Editing an antibody against an Lrp/AsnC family regulator

The target is an Lrp/AsnC family transcriptional regulator from a Chloroflexota bacterium.

Target sequence, with residues cited without a prefix: MCWLEGVGRGRKVHMRAYVLVGTQGDARQVVQKIRALKGVKEADAVWGPSDVIALVEVDSWQELSDLVAGHMRAIAGVTSTDTRIVL

Starting antibody Fv, with heavy (H:) and light (L:) chains each numbered sequentially: VH: QVQLVQSGAEVKKPGASVKVSCKASGYTFTDYDIHWVRQAPGQGLEYMGWINPYNGNTNYAQKFQGRVTMTRDTSISTVYMEVRRLRSDDTAVYYCATEYDESHVWGQGTLVTVSS VL: DIVMTQSPSSLSASVGDRVTITCRASQNINKYLHWYQHEPGKAPKLLIYAATTLQGGVTSRFSGSGSGTDFTLTISTLQPEDFATYYCLQDLLKPWTFGGGTKVDIK

In silico complex, binder last:
């Protein structure tokens, strides 16, 4: 018998979000780097006000923050991110 | 229970191909990538590549480019890994692994023996 | 690719010893570092995930520390069943990359 407080508190939230990415330079090179990150399901270079749209799926808010703020923004050529969480 | 179940052991001759299956259960198959790793006798773990089961995209380690193909069938939650033009140094236990949870879940392994 | 540099490549130790194994990543991988034990004839066994979290069912003699680029696996009191090869793995950026492994042998 186990009384671990927080069993399930690792919370498999399974969050989906679209991340609208601004780039400088070649958006297709940025797309390849985004696609290689843990949690990125798709990423495409697009026409419009954003240069790349990524679909991400992560299991926690911390994981989302690490992915977008920590790693996507660190990619050379990324100038902005705008995260839209799916309801 | 999250589980990956692989197909059984195979014995092949040099020059043949082998196709190993990996069936996932206990989670949403398309949400997490499936990775393939092998270990030859007396060797370390060697990464082979991954498949994104959501869209079927693959990426193979350079050593295996041109010899390895990974596919998936979402209707039965299964990925396949095929190695062509087998050589004796392809003798190894082949593992699939999913990125489910922050930890990983591994298949039981499939021994592929390549001998004359 | 992210290069994982694991040390030592092998060590000899006695039952009861404290054993320390290190991995260094070529770039910041936050906590996306996992430690595996591998015994011949068995699938790799996850010991520690997310750098510091003990996997369920794993003895508390194992602990992990570090974040960013420098990571350590510690076995506090080596037992006979702990003689195996240990690998670190990063999964932040595909392709996954492993450290070279550390074989822990009986002295």
């Amino acid at each position: 018998m186990c009384w671990l407080e927080g069993v399930g508190r690792g919370r498999k939230v399974h969050m989906r979000a679209y991340v609208l990415v601004g780039t400088q330079g070649d958006a297709r090179q940025v797309v390849q780097k985004i696609r290689a990150l843990k949690g990125v399901k798709e990423a495409d270079a697009v026409w419009g006000p954003s240069d790349v749209i990524a679909l991400v799926e992560v299991d926690s808010w911390q994981e989302l923050s690490d992915l977008v703020a920590g790693h996507m923004r660190a990619i050379a050529g990324v100038t902005s991110t705008d995260t839209r969480i799916v309801l | 229970q999250v589980q990956l179940v692989q197909s059984g052991a195979e014995v092949k001759k040099p020059g043949a191909s082998v196709k190993v299956s990996c069936k996932a259960s206990g989670y949403t198959f398309t949400d997490y990538d499936i990775h393939w790793v092998r270990q030859a006798p007396g060797q370390g773990l060697e990464y082979m590549g991954w498949i994104n089961p959501y869209n079927g995209n693959t990426n193979y380690a350079q050593k295996f480019q041109g010899r390895v193909t990974m596919t998936r069938d979402t209707s039965i939650s299964t990925v396949y890994m095929e190695v062509r033009r087998l050589r004796s140094d392809d003798t190894a236990v082949y593992y699939c692994a999913t990125e489910y949870d922050e930890s990983h879940v591994w298949g039981q392994g499939t021994l592929v023996t390549v001998s004359s | 690719d992210i290069v994982m540099t694991q040390s030592p490549s092998s060590l000899s130790a006695s039952v009861g010893d404290r054993v320390t194994i290190t991995c260094r990543a070529s770039q910041n991988i936050n906590k996306y570092l996992h430690w595996y034990q591998h015994e011949p004839g068995k699938a790799p066994k996850l010991l520690i995930y997310a750098a510091t979290t003990l996997q369920g069912g794993v003895t508390s003699r194992f602990s992990g520390s570090g974040s960013g680029t420098d990571f350590t696996l510690t076995i506090s009191t080596l037992q006979p069943e702990d003689f195996a090869t240990y690998y670190c793995l990063q999964d932040l950026l595909k392709p996954w990359t492993f450290g070279g492994g550390t074989k822990v042998d009986i002295k």

Every structure and binding outcome here is a computer prediction, and none has been measured.

1. The first candidate combines H:S103T in CDR-H3 with L:N30D in CDR-L1. H:S103 has no lasting target contact, while L:N30 hydrogen-bonds to the target's H71. Does the pair raise, lower or preserve binding? Prediction: it raises it. H:T103 stays off the target, and L:D30 keeps the hydrogen bond despite sitting near the negative D66. Aspartate may suit the histidine better, but neither edit is tested alone. Both carry forward in the incumbent, the best design so far.

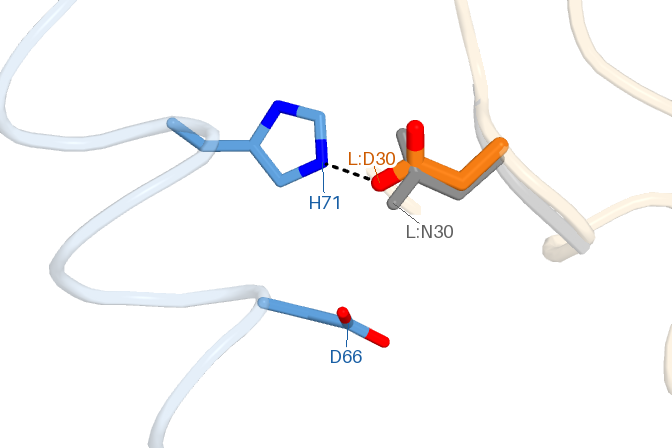
L:N30D beside target D66 and H71, with the old side chain gray, the new one orange and target residues blue. Throughout, dashed lines are the polar contacts of just the one model drawn; some don't hold up in repeat predictions, and the text doesn't count them.

2. H:E99, in CDR-H3, forms a salt bridge with K38. L:K94, in CDR-L3, rests against A36 and shares a backbone hydrogen bond with it. Do H:E99K and L:K94P together improve affinity? Prediction: no, affinity drops sharply. No reliable binding pose emerges. Either edit could be responsible, since lysine would face another positive charge and proline has no backbone NH to donate.

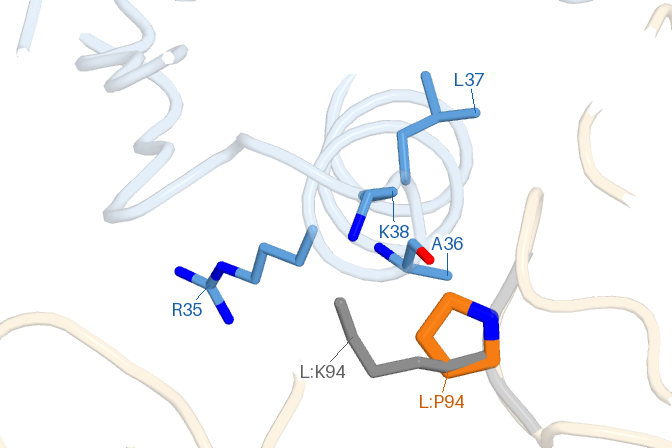
L:K94P overlaid on the incumbent's pose, with target R35, A36, L37 and K38.

3. H:D101, in CDR-H3, lies against the target loop residue K12 and forms a salt bridge with it. Is binding lost with H:D101G? Prediction: no, it's gained. The glycine backbone hydrogen-bonds to K38, and L:L92 picks up contact with L37. Removing the side chain probably lets the loop settle against K38, which seems to outweigh the lost salt bridge. This candidate becomes the incumbent.

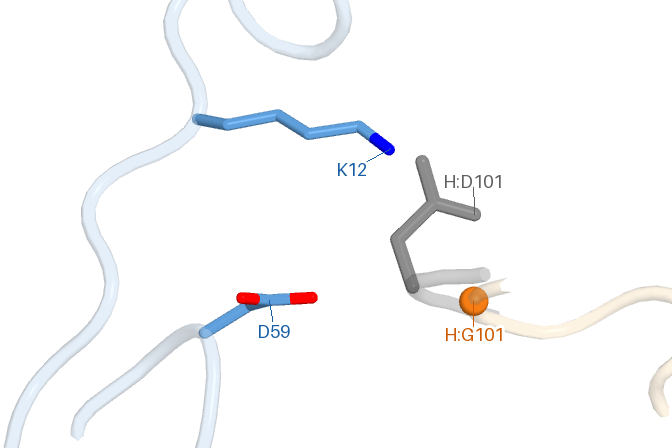
H:D101G with target K12 and D59.

4. H:G101N puts a side chain back where glycine's backbone bonds to K38. Does this raise, lower or preserve binding? Prediction: it lowers it. Asparagine finds no stable partner, and both the bond to K38 and the contact between L:L92 and L37 disappear. The position appears to need glycine's small size or flexibility, so glycine stays.

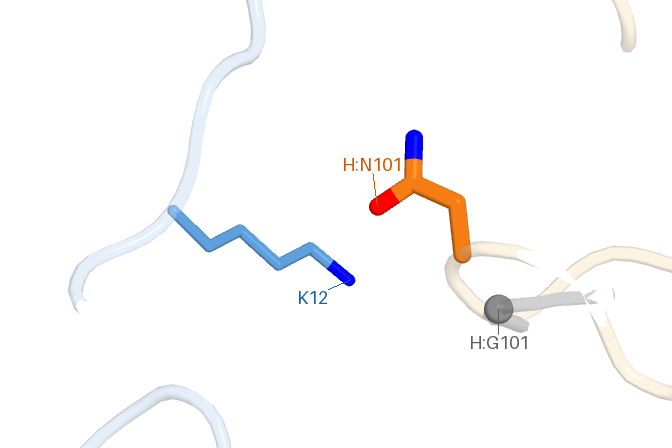
H:G101N near target K12.

5. H:E99D shortens the acid that pairs with K38 while keeping its charge. Does affinity improve? Prediction: no, affinity drops. Aspartate only grazes K38, and L:L92 again loses L37. With one less methylene group, the side chain is probably too short to make the salt bridge.

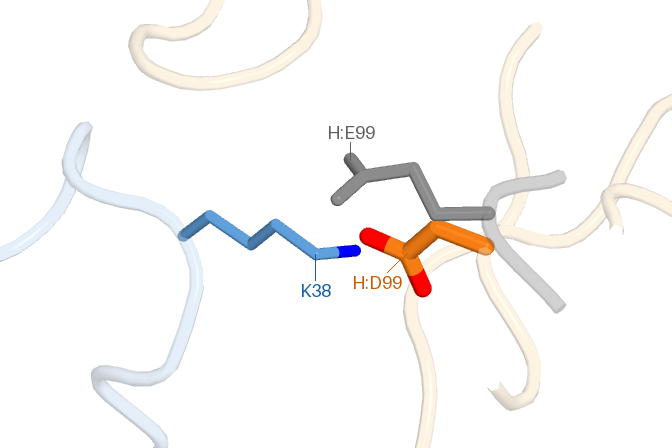
H:E99D with target K38.

6. L:L92, in CDR-L3, leans on L37 and H71 and makes a backbone hydrogen bond with K38. Is binding lost with L:L92R? Prediction: no, it's gained by a wide margin. Arginine gives up L37 but keeps the other contacts and adds a hydrogen bond to the K38 backbone, while L:D30 now nestles against D66. A long side chain with a polar tip plausibly suits this spot, where it can both lie along H71 and hydrogen-bond. The edit joins the incumbent.

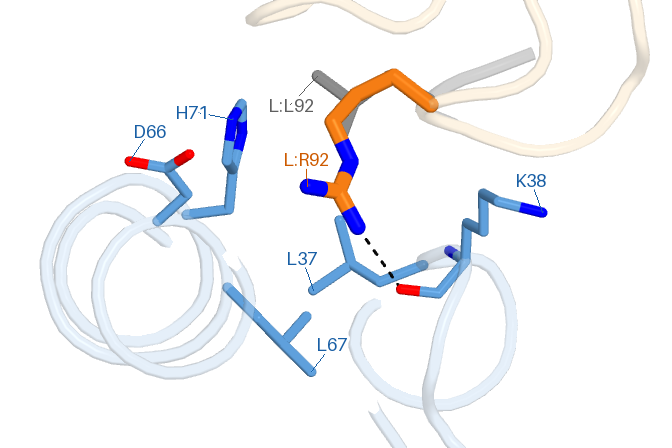
L:L92R among target L37, K38, D66, L67 and H71.

7. H:N52, in CDR-H2, hydrogen-bonds to the backbone of K41 on a target strand, and L:K94 holds A36. Do H:N52Y and L:K94L raise, lower or preserve binding? Prediction: they lower it greatly. The model cannot place the antibody with any certainty. Tyrosine may be too bulky for the asparagine's site, but its effect cannot be separated from leucine's.

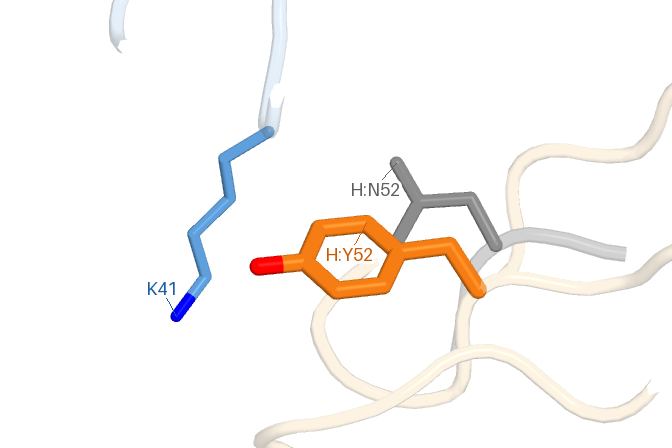
H:N52Y superimposed on the incumbent's pose, beside target K41.

8. H:N52D swaps the amide that bonds to the K41 backbone for an acid of nearly the same shape. Does affinity improve? Prediction: no, affinity drops. Aspartate makes no lasting contact, even with a lysine nearby. Asparagine likely donates its hydrogen bond to a backbone carbonyl, which a charged aspartate cannot do.

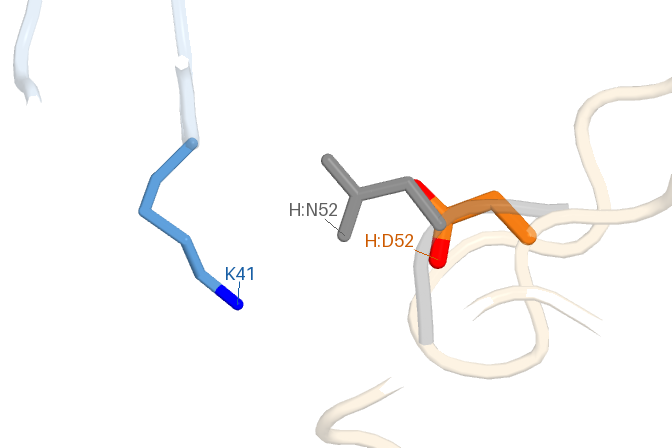
H:N52D next to target K41.

9. In the incumbent, H:E102 of CDR-H3 forms a salt bridge with K12 and sits near the like-charged E63. Is binding lost with H:E102D? Prediction: no, it's about the same. Aspartate keeps the salt bridge, remains near E63 and also comes close to D59. Either acid seems able to reach K12, and with no clear gain the incumbent keeps glutamate.

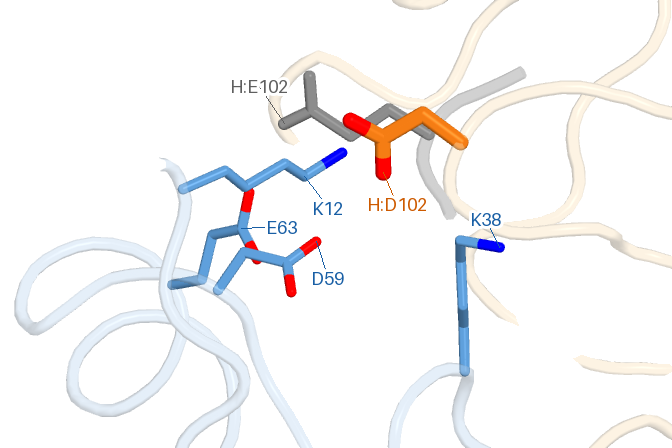
H:E102D with target K12, K38, D59 and E63.

10. L:Y32, in CDR-L1, lays its ring against K38. Does L:Y32R raise, lower or preserve binding? Prediction: it lowers it greatly. Arginine still touches K38 and forms a salt bridge with E63, but L:K31 loses its own bridge to E63, and L:D91 loses both its packing and its salt bridge with K38. A positive charge beside that lysine probably disrupts the pocket around it.

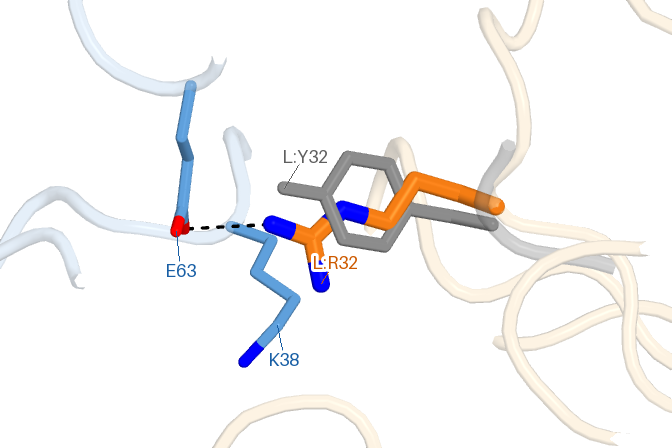
L:Y32R with target K38 and E63.

11. H:E99A and L:Y32R replace two neighbors of K38, the glutamate that pairs with its charge and the tyrosine that lies against it. Does affinity improve? Prediction: no, affinity falls steeply. No dependable pose is found. L:Y32R is already costly alone, so the share due to alanine is unknown, although it cannot form the salt bridge.

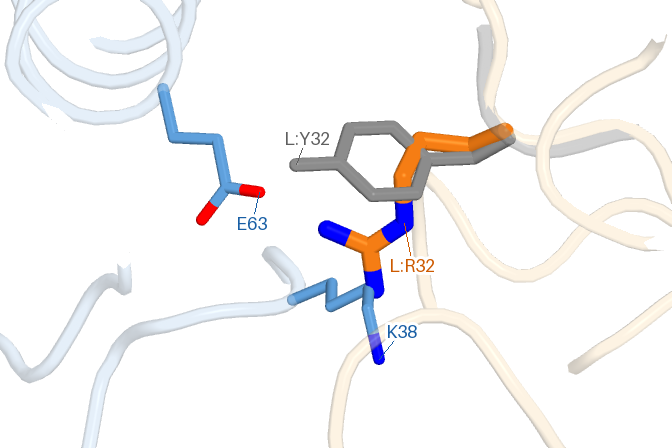
L:Y32R overlaid on the incumbent's pose, near target K38 and E63.

12. H:D31, in CDR-H1, only brushes K41, while H:E99 pairs with K38. Is binding lost with H:D31Y and H:E99Y? Prediction: yes, binding declines heavily. The modelled complex has no convincing arrangement. Removing the acid at H:99 is the likelier cause, given that even shortening it hurts, but H:D31Y is not tested separately.

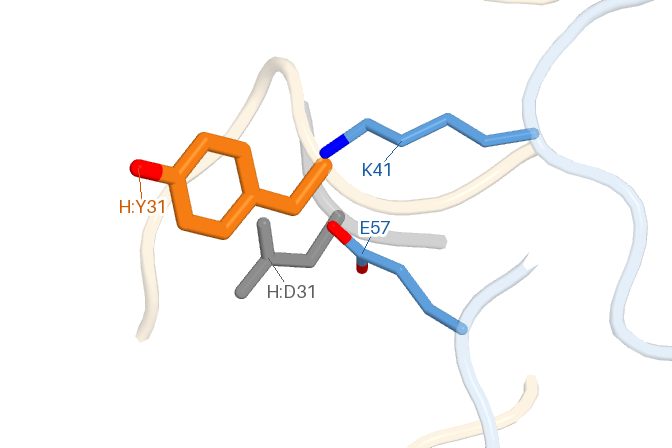
H:D31Y superimposed on the incumbent's pose, with target K41 and E57.

13. H:N52W puts a large aromatic ring in place of the amide that bonds to the K41 backbone. Does it raise, lower or preserve binding? Prediction: it lowers it greatly. Tryptophan presses against K41 and E42 without making that bond, and H:Y54 loses its packing against E42. Farther away, L:R92 gains a hydrogen bond to H71 but loses its extra one to K38, and H:G101 also lets go of K38. The ring's bulk probably nudges the antibody out of position.

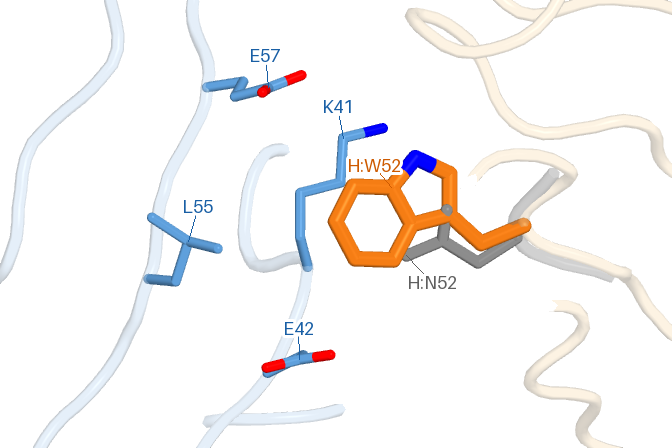
H:N52W with target K41, E42, L55 and E57, the earlier binder overlaid on the new pose.

14. L:Y32 flanks K38, and L:L93, in CDR-L3, covers A36 and L37. Do L:Y32L and L:L93K improve affinity? Prediction: no, affinity drops sharply. The model settles on no trustworthy pose. The candidate both removes the ring beside K38 and puts a charge on a nonpolar patch, and either change could account for the result.

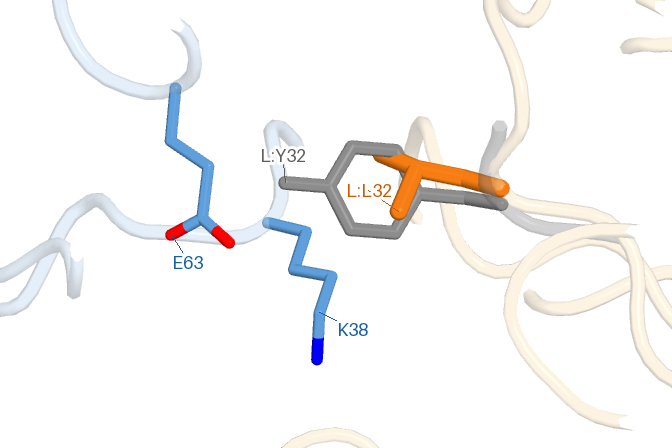
L:Y32L overlaid on the incumbent's pose, with target K38 and E63.

15. L:K94 touches A36, at the end of a target helix, and bonds to it backbone to backbone. Is binding lost with L:K94V? Prediction: yes, binding declines. Valine keeps both interactions, but the pose shifts. H:N52 and H:G101 lose their hydrogen bonds to K41 and K38, and H:Y54 no longer lies against E42. The cost seems to fall on the heavy chain, though the local contacts do not explain why the antibody moves.

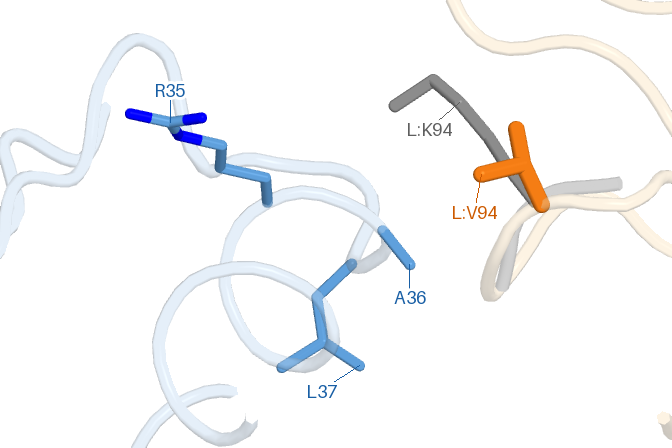
L:K94V beside target R35, A36 and L37.

16. L:Y32E replaces the ring lying against K38 with an acid. Does it raise, lower or preserve binding? Prediction: it lowers it. Glutamate touches K38 and forms a salt bridge with it, but also sits near the negative E63. The H:G101 bond to K38 and the L:K31 bridge to E63 both vanish. With a lysine and a glutamate so close, either charge at L:32 meets its like, which may be why neutral tyrosine fares best.

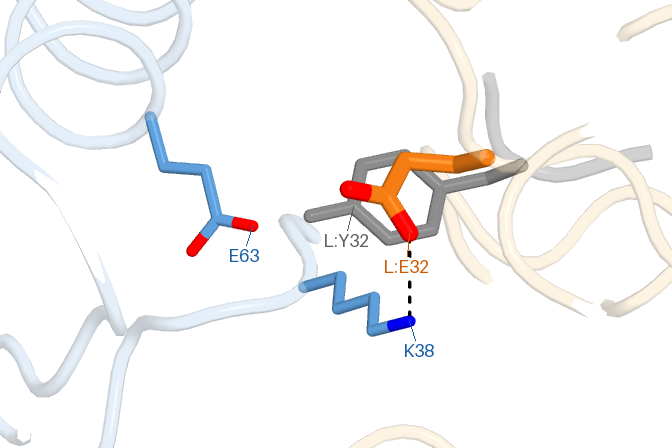
L:Y32E with target K38 and E63.

17. H:G101 bonds to K38 through its backbone, and L:L93 sits over A36 and L37. Do H:G101N and L:L93F improve affinity? Prediction: no, affinity drops. Asparagine merely skims K12, K38 and D59, while phenylalanine keeps L37 and trades A36 for H71. H:G101N is unfavorable alone and may explain the loss. Phenylalanine does not rescue it, and its own effect remains unclear.

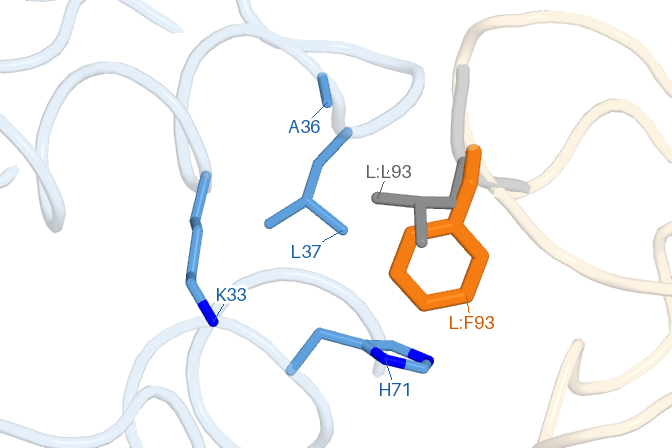
L:L93F among target K33, A36, L37 and H71.

18. L:N28, in CDR-L1, has only glancing contact with H71. L:R92 lies along H71 and hydrogen-bonds to the K38 backbone. Is binding lost with L:N28L and L:R92Q? Prediction: no, it's roughly preserved. Leucine remains at the fringe. Glutamine keeps the backbone-to-backbone bond with K38 and the packing against H71, and exchanges the extra K38 bond for one to H71. This suggests that a polar, hydrogen-bonding side chain matters more here than positive charge, though the edits are only tested together. The incumbent stands.

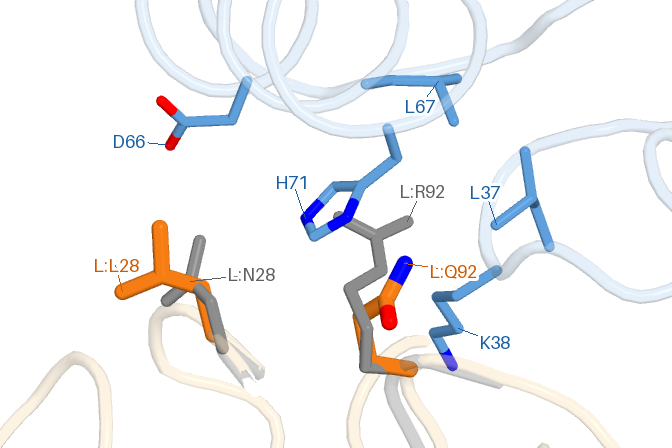
L:R92Q and L:N28L with target L37, K38, D66, L67 and H71.

The best design overall is the sixth candidate, carrying H:D101G, H:S103T, L:N30D and L:L92R. It is predicted to bind far better than the starting antibody, and its modelled interface is a confident one.

Final sequence: VH: QVQLVQSGAEVKKPGASVKVSCKASGYTFTDYDIHWVRQAPGQGLEYMGWINPYNGNTNYAQKFQGRVTMTRDTSISTVYMEVRRLRSDDTAVYYCATEYGETHVWGQGTLVTVSS VL: DIVMTQSPSSLSASVGDRVTITCRASQNIDKYLHWYQHEPGKAPKLLIYAATTLQGGVTSRFSGSGSGTDFTLTISTLQPEDFATYYCLQDRLKPWTFGGGTKVDIK

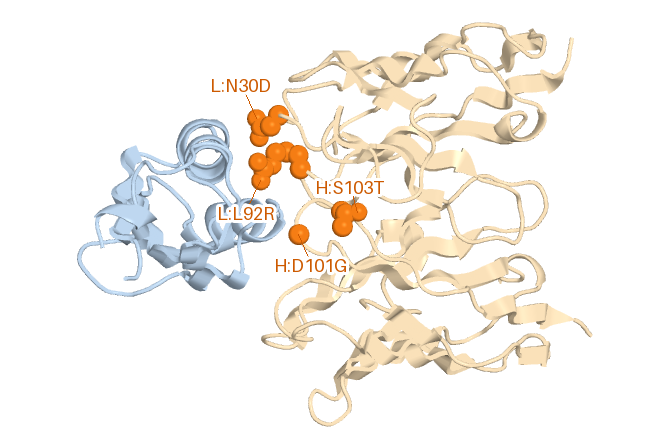
The final complex, with the target pale blue, the antibody pale orange and side chains that differ from the start shown as orange spheres.

So what does this target want from a binder? Above all, the predictions favor a well-fitted pocket for K38. Glutamate at H:99 has the reach for a salt bridge, aspartate at L:91 supplies another, and tyrosine at L:32 offers a neutral ring for the lysine to lie against. Glycine at H:101 lets the binder's backbone join in.

Next to that pocket, the predictions favor a CDR-L3 that follows the target from A36 to K38. That means a long polar side chain at L:92, either arginine or possibly glutamine, a nonpolar leucine at L:93, and the original lysine at L:94. Around the edges, a small hydrogen-bond donor, H:N52, holds the K41 backbone while H:Y54 covers K41 and E42. Either acid at H:102 pairs with K12, L:K31 pairs with E63, and L:D30 bonds to H71.

The predictions argue against shortening or removing the acid at H:99, placing either charge at L:32, restoring a side chain at H:101, putting an acid or a bulky ring at H:52, and using valine at L:94. They also caution against chasing salt bridges for their own sake: new ones at L:32 come with weaker predicted binding, while giving one up at H:101 improves it.